Engineer: The target is BolA-like protein 3, with this sequence: TYIFFNVFCNPIELTRNVSTQTEGEVRIAKVLKEKFPLASSLKVVDISGGCGSMYEIHIESKEFKGKRTVQQHQLVNQALQEEIQAMHGLRIFTTIPRN

The starting binder is a nanobody: EVQLVESGGGLVQPGGSLRLSCAASGRTDNTDAMAWFRQAPGQEREFVAGINLIDGNTLYADSVRGRFTNSRDNSKNTLYLQMNSLRAEDTAVYYCAASRFYFIRGADNPQGYDYWGQGTLVTVSS

Co-folded model of the target and the binder:
Amino acid sequence: TYIFFNVFCNPIELTRNVSTQTEGEVRIAKVLKEKFPLASSLKVVDISGGCGSMYEIHIESKEFKGKRTVQQHQLVNQALQEEIQAMHGLRIFTTIPRN
Amino acid sequence: EVQLVESGGGLVQPGGSLRLSCAASGRTDNTDAMAWFRQAPGQEREFVAGINLIDGNTLYADSVRGRFTNSRDNSKNTLYLQMNSLRAEDTAVYYCAASRFYFIRGADNPQGYDYWGQGTLVTVSS
């Protein structure tokens, strides 16, 4: 599976406290907050076991209103244009806030 | 969930052409990549062609480059594989696959795909 692309770097190895965000997760979240200042929710998860190769992103923002999902995903990719180059894959979940 | 249905397989003579279709239905708005794989009897499943739906970038296996073309109909969530100059070694069951990932690397790895069709048989024979 894609989770195993870069071998286990993380909880199976029992090496480190994984309750804290990785440096990559923090860096990506910072970029997304800067590019989507109206985001009401943002979650970035390294799903490669901490190796920084595969990420899952959940972002909720009014800035996605009026756009189809593929366009919303394009906006996220464009915001992460530099960061993506170090990744193998990225899984994006976008939502538009209600109420 | 995403359902994928392939069609267009059949019997064709060497040098001939065939066009496969993969109709995607269900929650297709979260699908960022699609691909064709194929499997001949006694062989492992082999990557044929892939496309990133966000940016339209395509990737082809060396064995089909120049002969096969991936394309899509944006309005119908349908992926096409135009197969020209068919050879006996192209005989296989062709599978459509879809993934929630946008791939920078590893688009040719079947383990990266979340949804699979049931396949359509292509036979290239005199």

How does it sit?

Analyst: On the target's helical side, CDR1 residues D29 and D32 hydrogen-bond to T69 and H73, while CDR2's I54 lies against H73, Q74 and N77. CDR3, from R100 to R105, runs along target residues 87 to 91, making backbone hydrogen bonds with H88 and L90. Numbering is sequential along each chain, not an antibody scheme. All structures and outcomes here come from computation, not experiment.

Engineer: The first variant is I54L+R100E. I54 touches the target helix, and R100 lies against target R91. What happens?

Analyst: Predicted affinity increases greatly, making this the incumbent. L54 keeps a backbone hydrogen bond to Q74 and trades N77 for V70, while E100 touches R91 and F93. Removing a positive charge beside R91 plausibly helps, though this pair cannot apportion the credit.

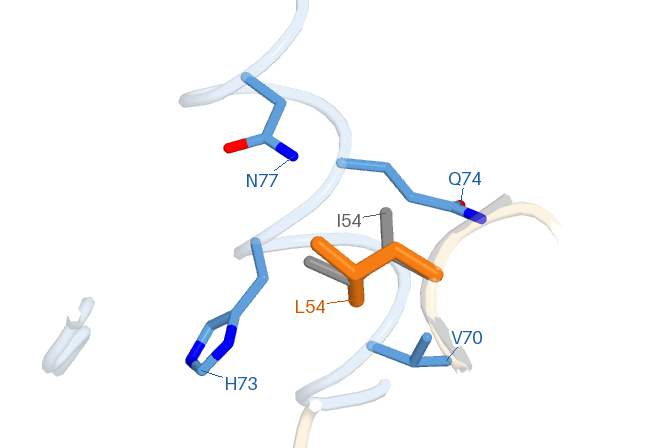
I54L beside target V70, H73, Q74 and N77, with the old side chain gray, the new one orange and target residues blue. Here and below, any dashes link polar atoms that lie close in one sampled model; the description keeps to bonds found in a majority of the models.

Engineer: What about F103W, where the CDR3 phenylalanine rests on target F4?

Analyst: It is predicted to be deleterious. Tryptophan also reaches M54, H88 and G89, and its neighbors gain contacts, so the contacts don't explain the decline.

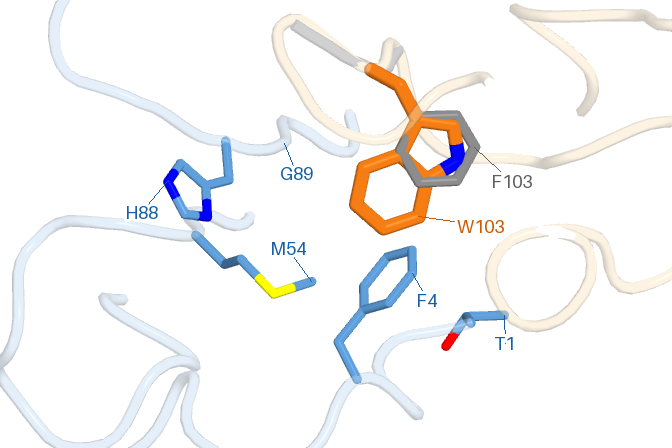
F103W with target T1, F4, M54, H88 and G89.

Engineer: Next is T31I+A33S, at CDR1 positions with no consistent target contact.

Analyst: The modelled interface improves, and both substitutions join the incumbent. Neither new residue engages the target, so the effect may be indirect, perhaps through loop shape.

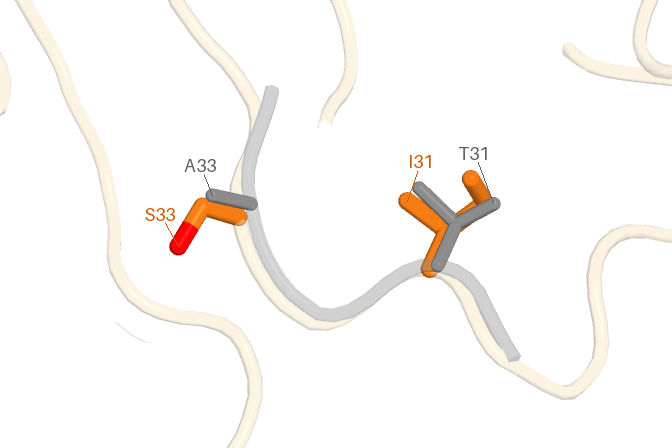
T31I+A33S, with no target residue near enough to draw.

Engineer: And D32N+L54F? D32 hydrogen-bonds to target H73, and L54 sits against H73 and Q74.

Analyst: That is predicted to be strongly deleterious, with no reliable binding arrangement emerging. The lost charge or the bulkier ring could be responsible.

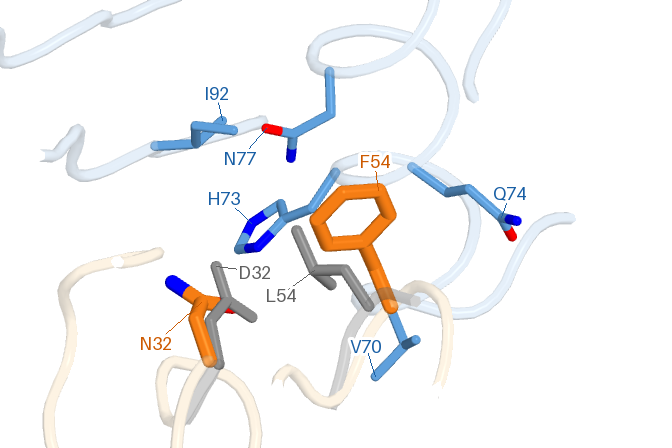
D32N+L54F near target V70, H73, Q74, N77 and I92.

Engineer: L53Y+L54Y replaces both CDR2 leucines. L53 grazes target V70, and L54 meets H73 and Q74.

Analyst: Predicted affinity decreases sharply. Y53 makes no lasting contact. Y54 spreads along the helix and hydrogen-bonds to N77, but binder Y102 loses target I84. A ring at 54 may crowd CDR3, although Y53 could contribute.

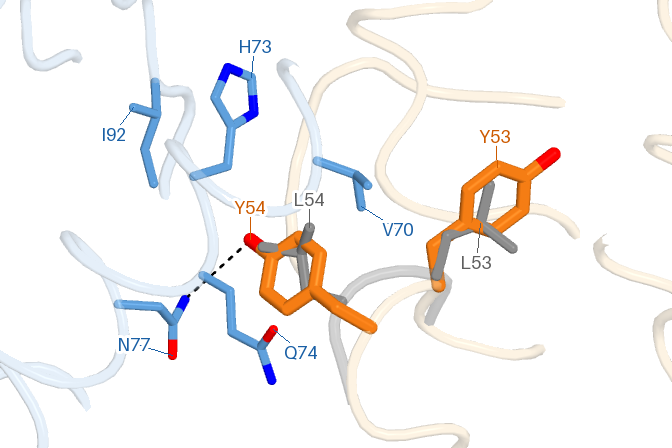
L53Y+L54Y near target V70, H73, Q74, N77 and I92.

Engineer: How does Y102Q fare? The tyrosine lies against target N77 and I84, its backbone bonded to L90.

Analyst: It is predicted to be beneficial and is carried forward. Glutamine keeps the backbone bond, rests against L90 and hydrogen-bonds to N77, while binder E100 gains a salt bridge with R91. A slimmer, flexible amide probably suits the polar N77 better.

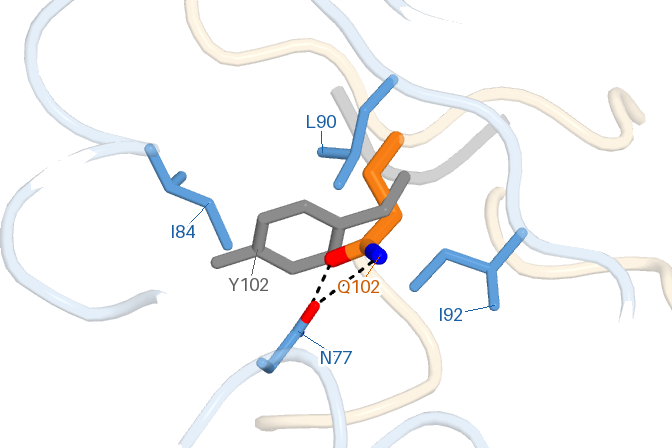
Y102Q with target N77, I84, L90 and I92.

Engineer: Consider F101Y+N109T. F101 nestles among target I47, M54, L90 and R91, and N109 brushes I3.

Analyst: The modelled interface deteriorates. Y101 adds a hydrogen bond to E56, but T109 has no stable contact, and CDR1 loosens at T69 and H73. Accommodating the hydroxyl may shift the binder, though neither substitution is isolated.

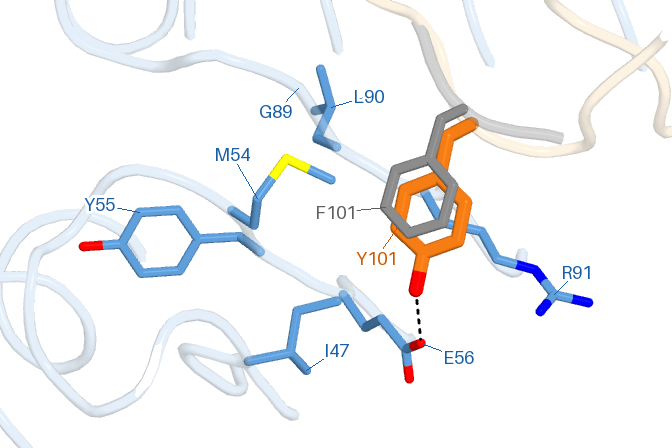
F101Y with target I47, M54, Y55, E56, G89, L90 and R91.

Engineer: Then D32N+Q111Y? D32 bonds to target H73, while Q111 skims T1, Y2 and I3.

Analyst: Predicted affinity decreases. Y111 settles against I3 and F4. N32 still hydrogen-bonds to H73 but no longer packs against it, and binder N30 loses its own bond to that histidine. Aspartate may suit H73 better, but tyrosine could share the blame.

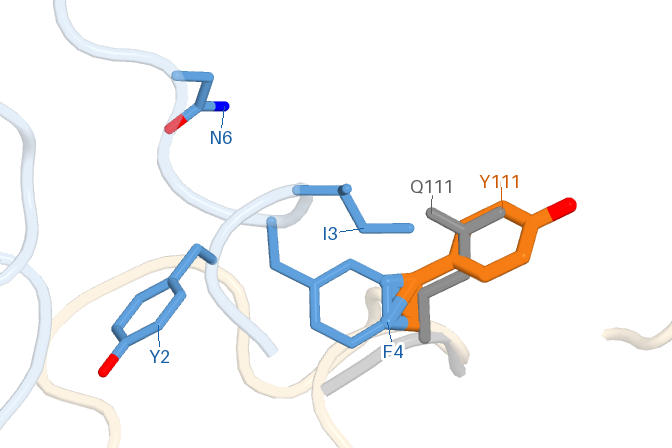
Q111Y beside target Y2, I3, F4 and N6.

Engineer: Now L54N+F103N. L54 covers target V70, H73 and Q74, and F103 only glances off H88 and G89.

Analyst: The modelled interface deteriorates badly, with no dependable placement for the binder. Both substitutions replace hydrophobic side chains with a small amide, which could weaken packing against the target or within the loops.

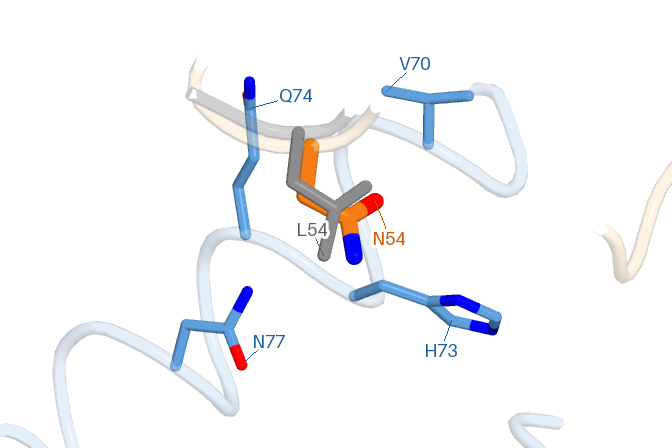
L54N near target V70, H73, Q74 and N77.

Engineer: What of R105P+D114W? R105 rests on target H88 and bonds to its backbone, whereas D114 has no regular partner.

Analyst: The pair is predicted to be highly deleterious. W114 reaches R91 and P105 still touches H88, but the backbone bond disappears. Proline has no amide hydrogen to donate, a likely cause, though tryptophan's part is unknown.

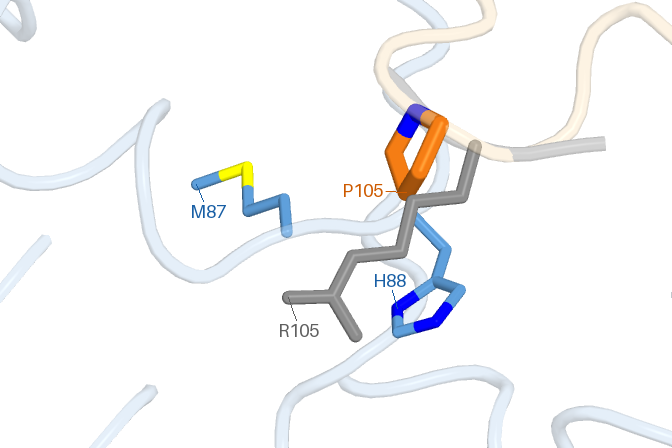
R105P with target M87 and H88.

Engineer: L53W+N109V alters residues that lightly touch target V70 and I3, respectively.

Analyst: Predicted affinity falls. Neither replacement holds a target contact, so the added hydrophobic surface apparently buys nothing. The contacts otherwise say little about the cause.

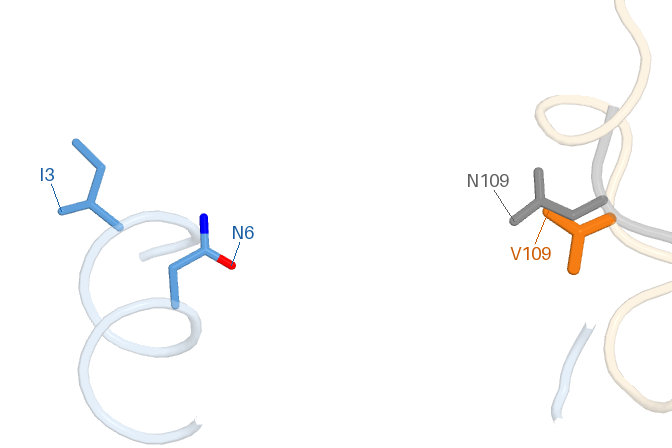
N109V near target I3 and N6.

Engineer: And D29N, where the aspartate leans on target T69?

Analyst: It is predicted to be neutral, and the incumbent stays. N29 only grazes T69, suggesting that this charge matters little. Binder N30's bond to H73 also goes, so that bond seems dispensable.

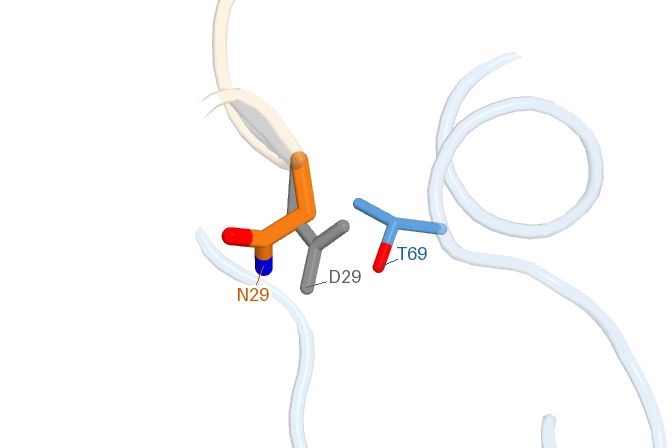
D29N beside target T69.

Engineer: G106S adds a side chain at a CDR3 position with no persistent target contact.

Analyst: The modelled interface deteriorates. Serine touches F4 and hydrogen-bonds to H88, but binder D32 stops packing against H73. Glycine may permit a loop shape that lets CDR1 and CDR3 both sit well.

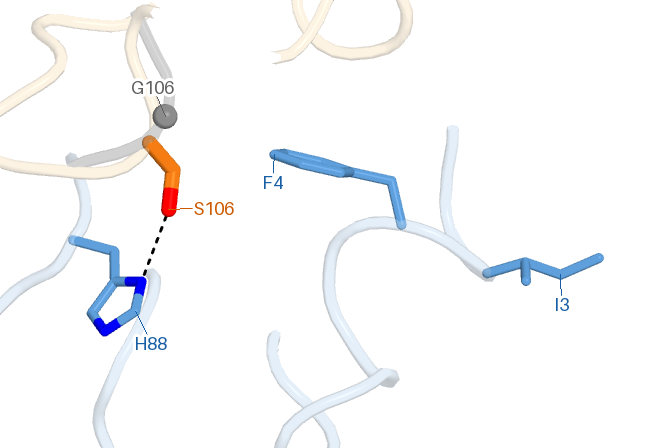
G106S with target I3, F4 and H88.

Engineer: What does D32E do, given that the aspartate both touches and hydrogen-bonds to target H73?

Analyst: Predicted affinity decreases steeply. Glutamate keeps both interactions, and only binder N30's bond is lost, so the contacts don't account for the size of the drop. The extra methylene may simply fit poorly.

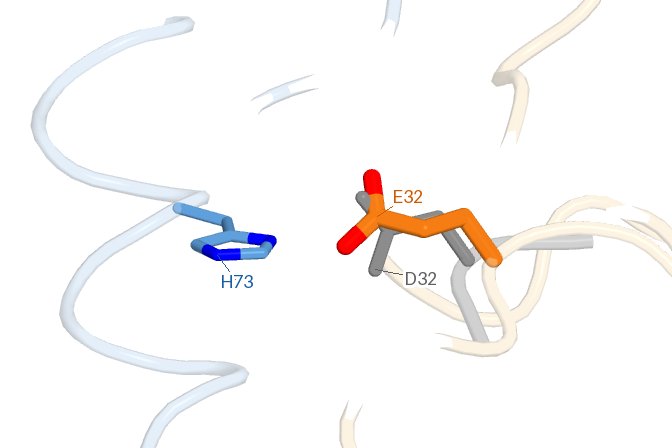
D32E beside target H73.

Engineer: Take F101W+Q102Y. F101 contacts target I47, M54, L90 and R91, and Q102 bonds to N77 and L90.

Analyst: This is predicted to be markedly deleterious. W101 adds G89 and Y102 regains I84, but the N77 hydrogen bond and the E100 salt bridge vanish. That fits the earlier preference for glutamine, and tryptophan may add crowding.

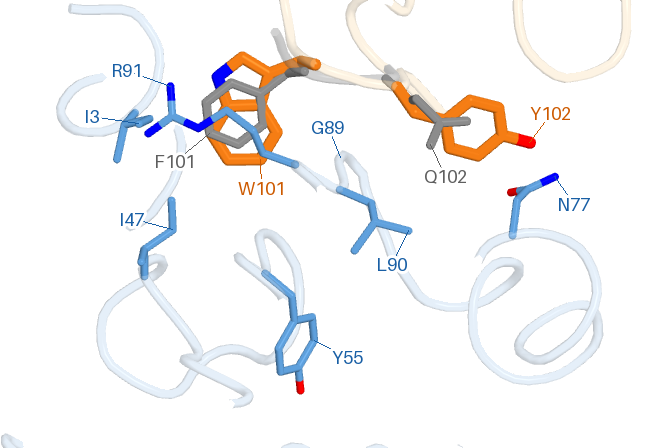
F101W+Q102Y with target I3, I47, Y55, N77, G89, L90 and R91.

Engineer: And F101P, replacing that same ring amid target I47, M54, L90 and R91?

Analyst: The modelled interface deteriorates drastically, leaving no trustworthy pose. Proline probably cannot cover this largely hydrophobic patch, and it may distort the backbone beside binder Q102.

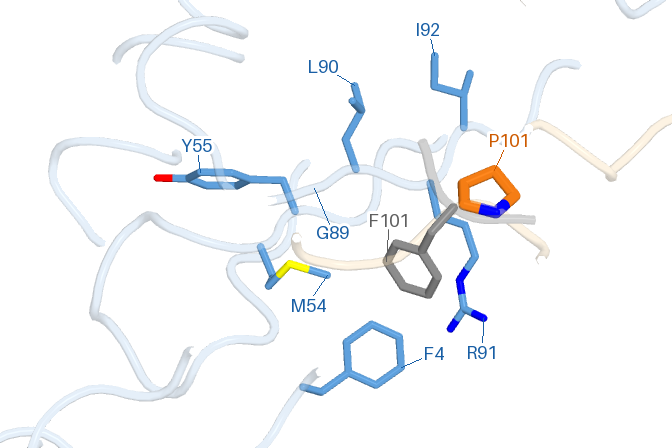
F101P laid onto the earlier design's pose, with target F4, M54, Y55, G89, L90, R91 and I92.

Engineer: E100R restores the original residue where glutamate now forms a salt bridge with target R91.

Analyst: Predicted affinity decreases greatly. Arginine puts a like charge beside R91, and binder D32 and Q102 lose packing on H73 and L90. This single substitution supports charge complementarity as a source of the first variant's gain.

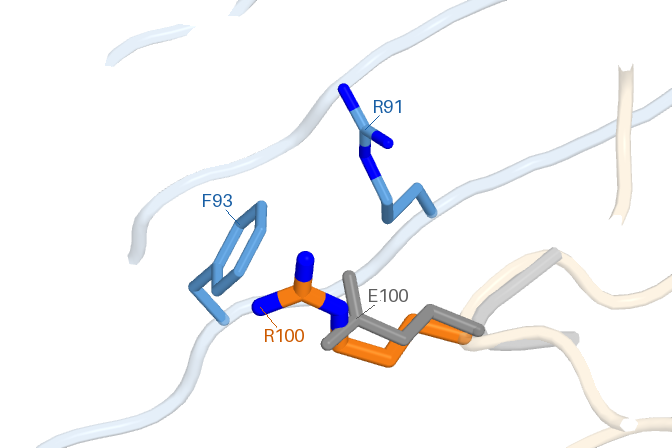
E100R with target R91 and F93.

Engineer: How about D29Y+N109A? D29 rests against target T69, and N109 just reaches I3.

Analyst: It is predicted to be deleterious. Y29 hardly meets T69, and A109 makes no steady contact. Every variant replacing N109 fares worse, but each carries another substitution, so its role remains uncertain.

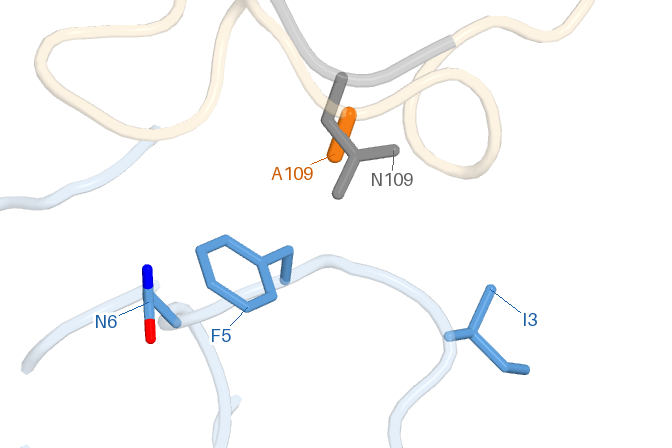
N109A near target I3, F5 and N6.

Engineer: Which design comes out best overall?

Analyst: The one carrying T31I+A33S+I54L+R100E+Y102Q, which has a confidently modelled interface and is predicted to bind far better than the start: EVQLVESGGGLVQPGGSLRLSCAASGRTDNIDSMAWFRQAPGQEREFVAGINLLDGNTLYADSVRGRFTNSRDNSKNTLYLQMNSLRAEDTAVYYCAASEFQFIRGADNPQGYDYWGQGTLVTVSS

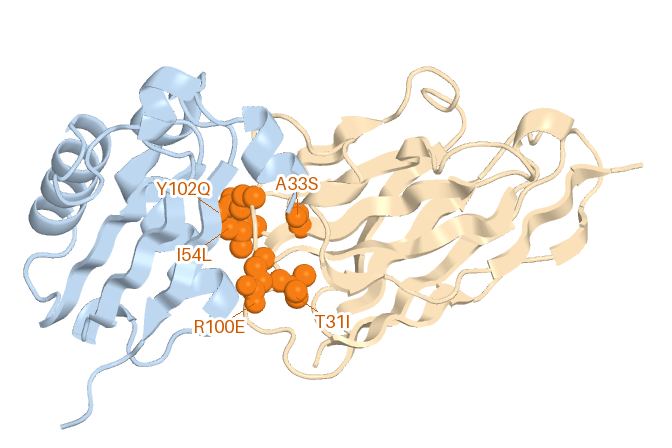
The final complex, with the target pale blue, the binder pale orange and side chains that differ from the start as orange spheres.

Engineer: So what does this target want from a binder?

Analyst: The predictions favor a CDR3 whose backbone pairs with target L90 and H88 through positions 102, 104 and 105. Along it, they favor an acid at 100 facing R91, phenylalanine at 101 over I47, M54 and L90, and glutamine at 102 for N77. Binder I104 covers I84, M87 and H88, though it is never varied. Against the helix, they favor a short aspartate at 32 for H73 and a medium aliphatic residue such as leucine at 54. I31 and S33 help as a pair without direct contact.

They disfavor a positive charge at 100, proline at 101, a longer acid at 32, tryptophan at 103 and serine in place of G106. Rings or asparagine at 54 and proline at 105 also look risky, although they appear only in paired substitutions. Added contacts often accompany lower predicted affinity here, so matching charge and size while preserving the backbone pairing looks more promising than adding bulk.